A minibinder and its variants against an Lrp/AsnC family regulator

The starting design was a 64-residue minibinder that laid its second helix across a helix and the neighbouring strands of its target, an Lrp/AsnC family transcriptional regulator from Actinomycetota. All structures and binding effects described here were inferred by computation, not observed in experiments.

Target sequence: MYSYGRVREGEASFLGGETVKAFVLIKVEPGKIREAFEAISGMRSVVETYCITGPDDIIAVLESDDAKGVSEVVIADLHDVQGIKGTDTRIVVELP

Starting binder sequence: SPFDGYDPYMKEAKNLGATREQMIDFFAAVLEAIIAFQKGEINEKELLKRFKEAFEETVEKVLQ

At one end of the binder's helix, R20 and D25 formed salt bridges with target D80 and K68, respectively. In the middle, binder I24, F27, A28 and L31 lay against the target helix, with F27 and L31 also reaching a strand. Farther along, binder I35 and Q38 covered target V20, I91 and V93. Each mutant carried replacements in the binder and was compared with its parent, the best design up to that point.

The first mutant, T19→S, altered a loop residue with no lasting target contact. Predicted binding was essentially unchanged, and the parent was kept. Serine also stayed clear of the target, so the lost methyl group probably mattered little.

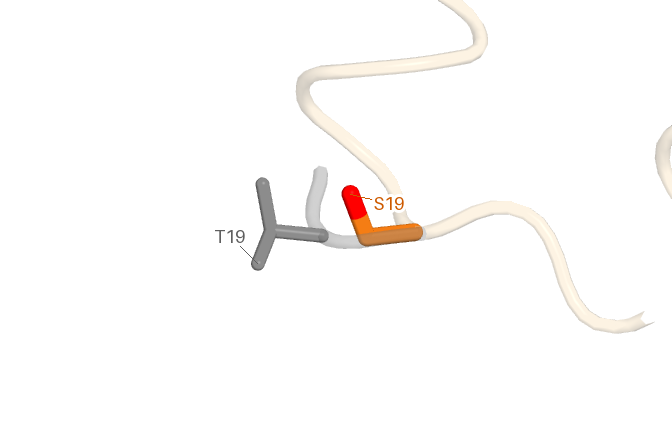
T19→S, with no target residue near enough to draw; close-ups show old side chains in gray, new ones in orange and target residues in blue. The close-ups each come from a single predicted structure, whose polar contacts are dashed; the text follows the consensus of the predictions, so the two can differ.

In M23→L + A28→G + I35→M, the original methionine had grazed target S71 and I75, the alanine had rested on K68, and the isoleucine on V20 and I91. This mutant had weaker predicted binding. Binder L23 behaved like the methionine, G28 made a backbone hydrogen bond to target S71, and M35 traded target I91 for E18. Lost hydrophobic contact or glycine's tendency to loosen helices could have been responsible.

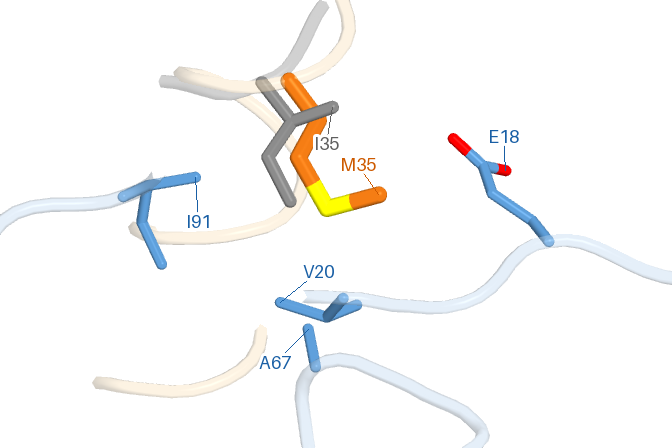
I35→M beside target E18, V20, A67 and I91.

R20→K + L31→F + N43→D changed the arginine paired with target D80, the leucine against target V70, S71 and I91, and a loop residue outside the interface. Predicted binding became far weaker, and the binder could not be placed reliably. The ring may have crowded the leucine's site, though its effect could not be separated from the others.

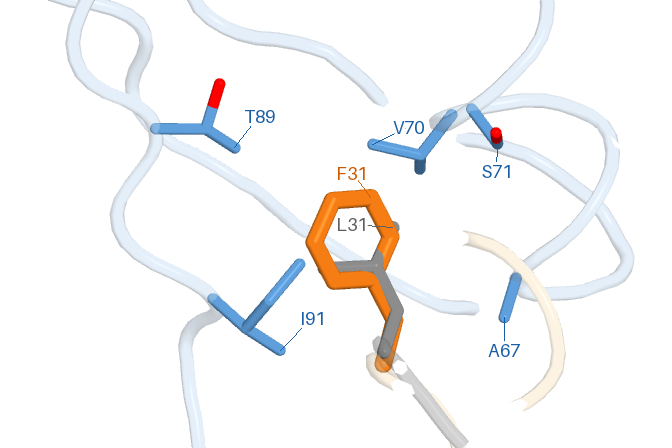
L31→F among target V70, S71, T89 and I91.

R20→N + L31→Y + Q38→L replaced the same arginine and leucine, along with the glutamine on target V93. The result was much weaker predicted binding, with no dependable bound structure. Asparagine could not supply a salt bridge, and tyrosine may have been too bulky.

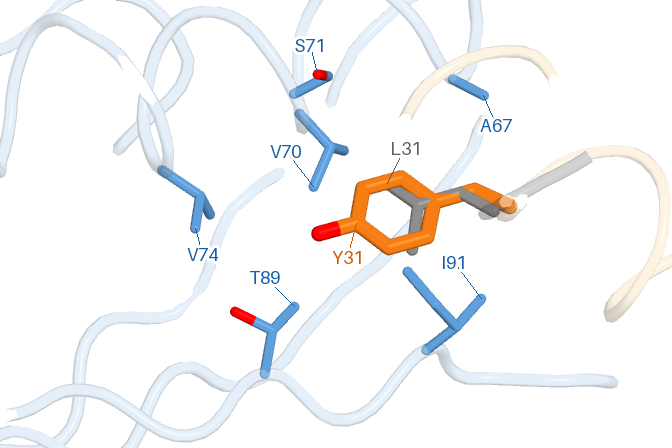
L31→Y with target V70, S71, V74 and I91.

Next came I24→H + A28→I + Q38→V. The isoleucine had touched target K68, S71, E72 and I75, the alanine K68, and the glutamine V93. Binding was predicted to be far weaker, and the binder's position was uncertain. A polar ring at 24 and a branched side chain at 28 may have kept the two helices apart.

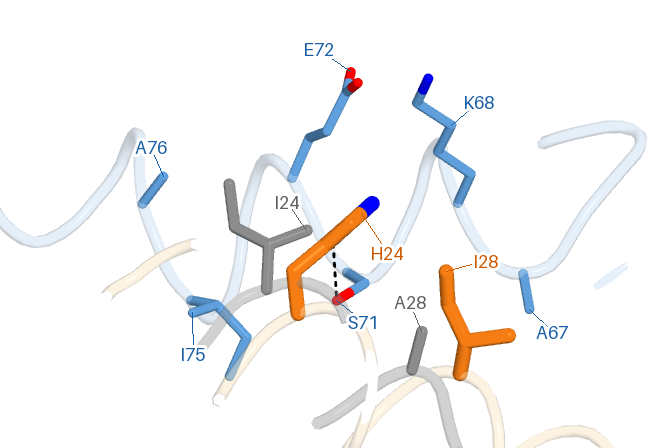
I24→H and A28→I facing target K68, S71, E72 and I75.

R20→Q + M23→K + I24→R exchanged the partner of target D80 and two hydrophobic residues near target I75. Predicted binding was again far weaker, without a trustworthy model of the complex. Removing a salt bridge while bringing charges to a partly nonpolar surface was a plausible cause.

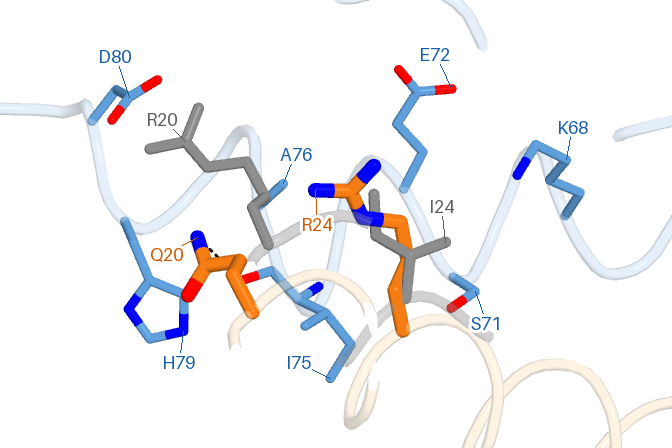
I24→R and R20→Q near target K68, E72, I75 and D80.

A28→D + L31→T + Q38→M involved the alanine on target K68, the leucine between target V70 and I91, and the glutamine on target V93. It left predicted binding much weaker and gave no convincing bound arrangement. Aspartate may have been costly to bury, and threonine too small and polar to stand in for leucine.

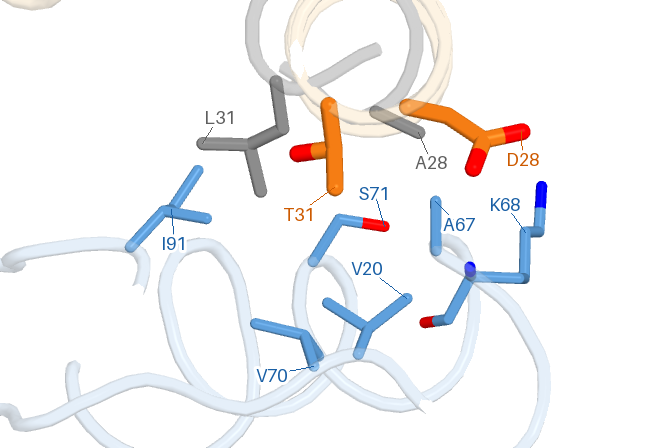
L31→T and A28→D with target A67, K68, V70 and I91.

I24→Y changed only the isoleucine seated among target K68, S71, E72 and I75. This sufficed to make predicted binding far weaker, and no new contacts could be assigned with confidence. Together with the histidine and arginine mutants, it suggested a site suited to a compact aliphatic side chain.

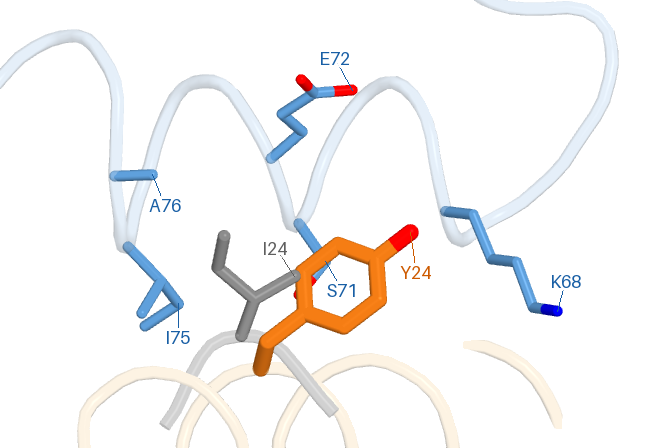
I24→Y against target K68, S71, E72 and I75.

F27→I replaced the ring that spanned target S71, V74, I75 and T89. Far weaker predicted binding followed, with no settled placement of the binder. Isoleucine is also hydrophobic, so the ring's reach and flat shape probably mattered in bridging the target's helix and strand.

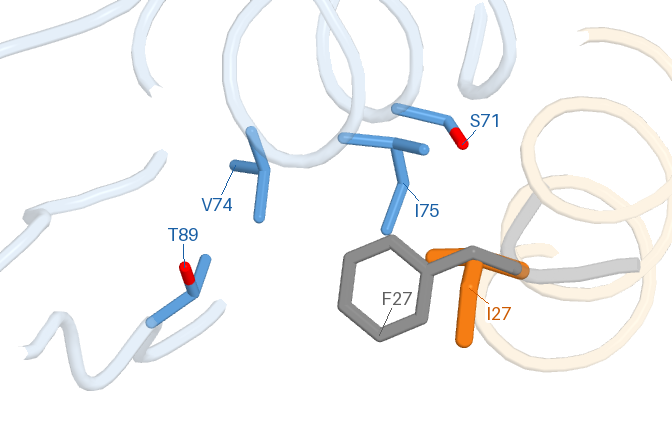
F27→I amid target S71, V74, I75 and T89.

In R20→V + L31→M + Q38→F, the arginine had contacted target A76 and D80, the leucine V70, S71 and I91, and the glutamine V93. Predicted binding was stronger, and this mutant became the parent. Binder V20 kept target A76 but lost the salt bridge, M31 added target A67, and F38 lay on target V93. Nonpolar contact at 31 or 38 may have outweighed the missing charge pair.

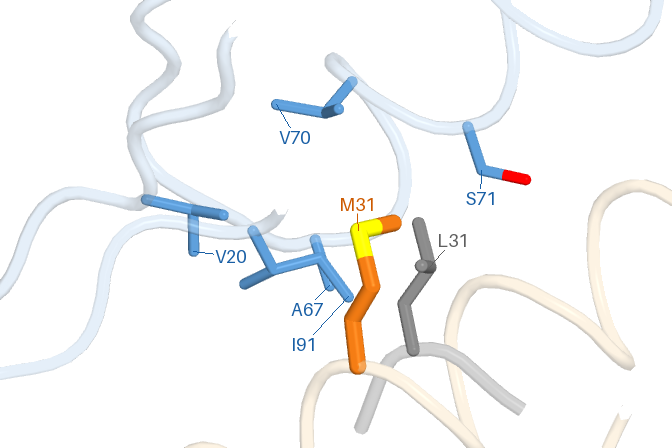
L31→M beside target A67, V70, S71 and I91.

D7→K + V20→R + M31→L reversed the charge of a first-helix residue with no stable target contact. It also restored the starting residues in place of the valine on target A76 and the methionine near target V70. Predicted binding grew stronger again, giving a new parent that retained F38. Binder K7 formed a salt bridge with target D88, R20 regained target D80 and hydrogen-bonded to H79, and L31 touched target A67, V70 and I91. Elsewhere, binder D4 paired with target R90 and binder I34 met target I91, while binder A28 left target A67. The added salt bridges probably helped, though no single replacement could be credited.

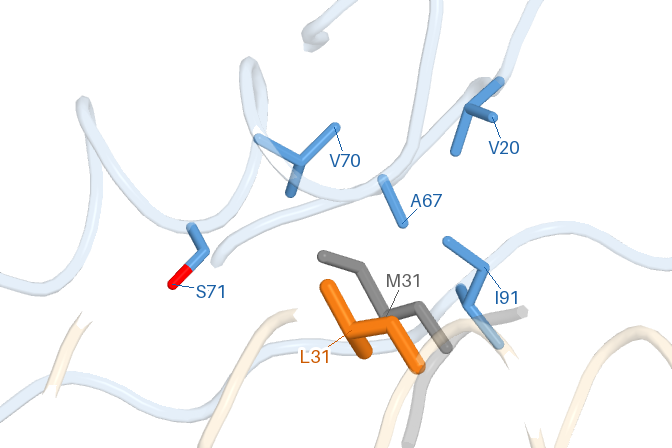
M31→L with target A67, V70, S71 and I91.

L31→Y was then made alone, at the leucine touching target A67, V70 and I91. Predicted binding came out far weaker. Tyrosine kept those neighbours and added target S71, while binder R20 and F38 gained packing against target H79 and L95, respectively. However, both first-helix salt bridges disappeared, and binder F27 lost target S71. The larger ring seemed to shift the whole binder, consistent with the earlier aromatic replacements here.

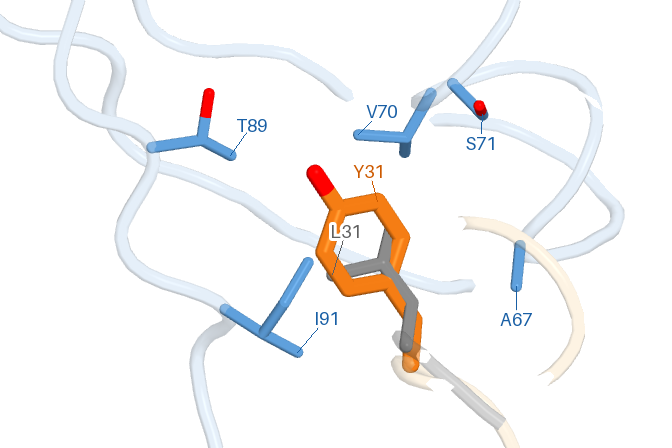
L31→Y among target A67, V70, S71, T89 and I91.

K7→Y + R20→L + D25→Q replaced the salt-bridge partners of target D88, D80 and K68, respectively. The mutant was weaker in predicted binding. Binder Y7 hydrogen-bonded to target D88, L20 leaned on target H79, and Q25 only brushed target K68. These neutral contacts apparently did not make up for the charge pairs.

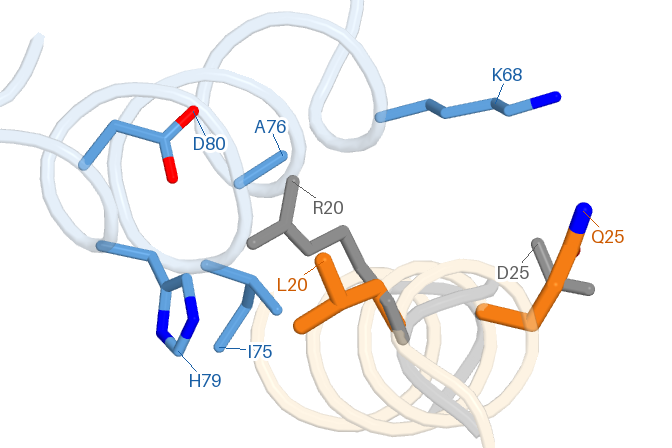
R20→L and D25→Q near target K68, H79 and D80.

K7→Y by itself changed the lysine paired with target D88. Here too, predicted binding was weaker. Tyrosine scarcely reached that aspartate, binder D4 lost target R90, and binder I34 lost target I91. A positive charge at 7 therefore seemed to help hold the first helix against the target.

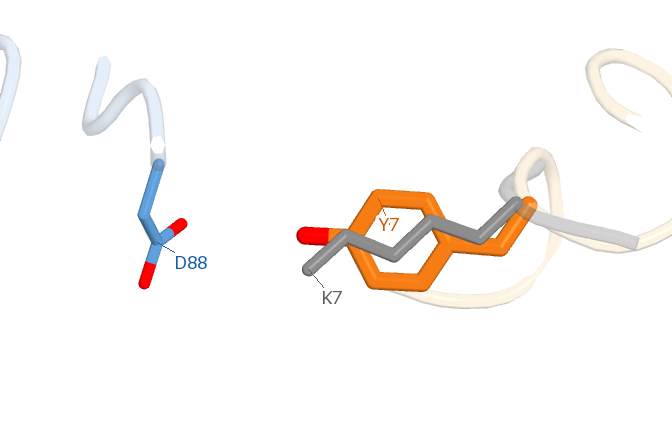
K7→Y opposite target D88.

F38→V put a smaller side chain in place of the ring on target V93. Predicted binding was stronger, and the replacement was carried forward. Valine still touched target V93, and the only new feature was binder D4 approaching the like-charged target D88, so the contacts did not explain the gain. The result did suggest that the earlier mutant containing V38 had suffered from its other replacements.

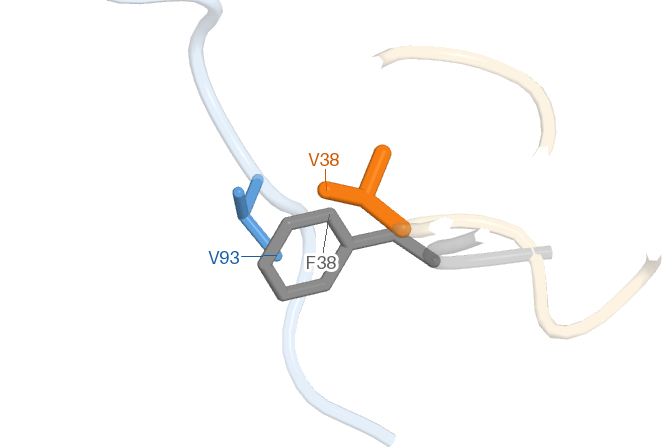
F38→V next to target V93.

In R20→Y + E21→R + A28→I, the arginine had paired with target D80, the glutamate had skimmed K68, and the alanine had touched K68 while its backbone hydrogen-bonded to S71. Predicted binding was far weaker than the parent's. Binder Y20 only grazed target I75 and H79, R21 found no steady partner, and I28 pressed on target A67 and K68. Binder F3 and L31 gained contacts, but D4 lost target R90 and I24 lost target K68. Lost salt bridges and extra bulk at 28 may both have contributed.

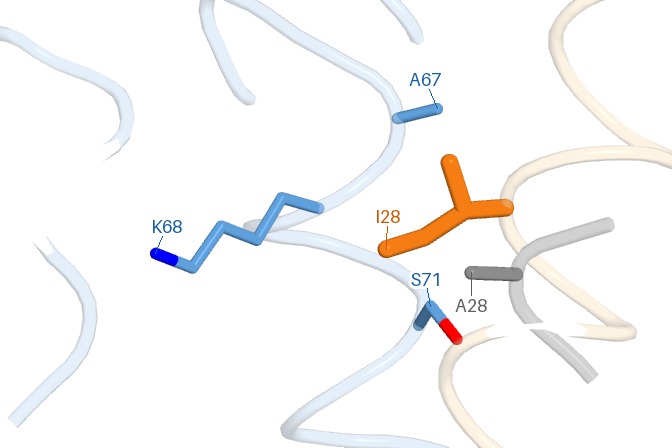
A28→I facing target A67, K68 and S71.

The best design overall was the mutant produced by F38→V. It differed from the start by D7→K + Q38→V and had far stronger predicted binding, with a confidently modelled interface.

Final binder sequence: SPFDGYKPYMKEAKNLGATREQMIDFFAAVLEAIIAFVKGEINEKELLKRFKEAFEETVEKVLQ

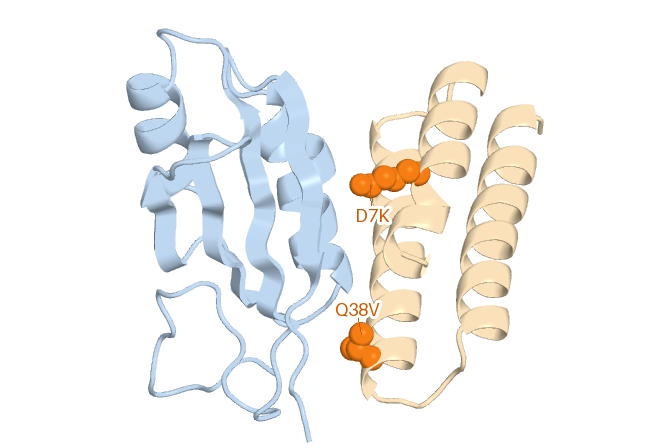
The final complex, with the target in pale blue, the binder in pale orange and the side chains from D7→K + Q38→V as orange spheres.

For this target, the predictions favored a closely fitted hydrophobic face on the binder's second helix: a compact I24 against target I75, an aromatic F27 reaching target V74 and T89, a small A28 beside target K68, and leucine or perhaps methionine at 31 between target V70 and I91. Binder I34, I35 and V38 extended that face over target I91, V20 and V93, with valine preferred to phenylalanine at 38. Around it, the favored design paired binder D4, K7, R20, D25 and K39 with target R90, D88, D80, K68 and E18, respectively, although only the lysine at 7 was tested alone. The predictions disfavored tyrosine at 7, 24 or 31 and isoleucine at 27. Less directly, the combined replacements argued against polar side chains in the hydrophobic face and added bulk at 28.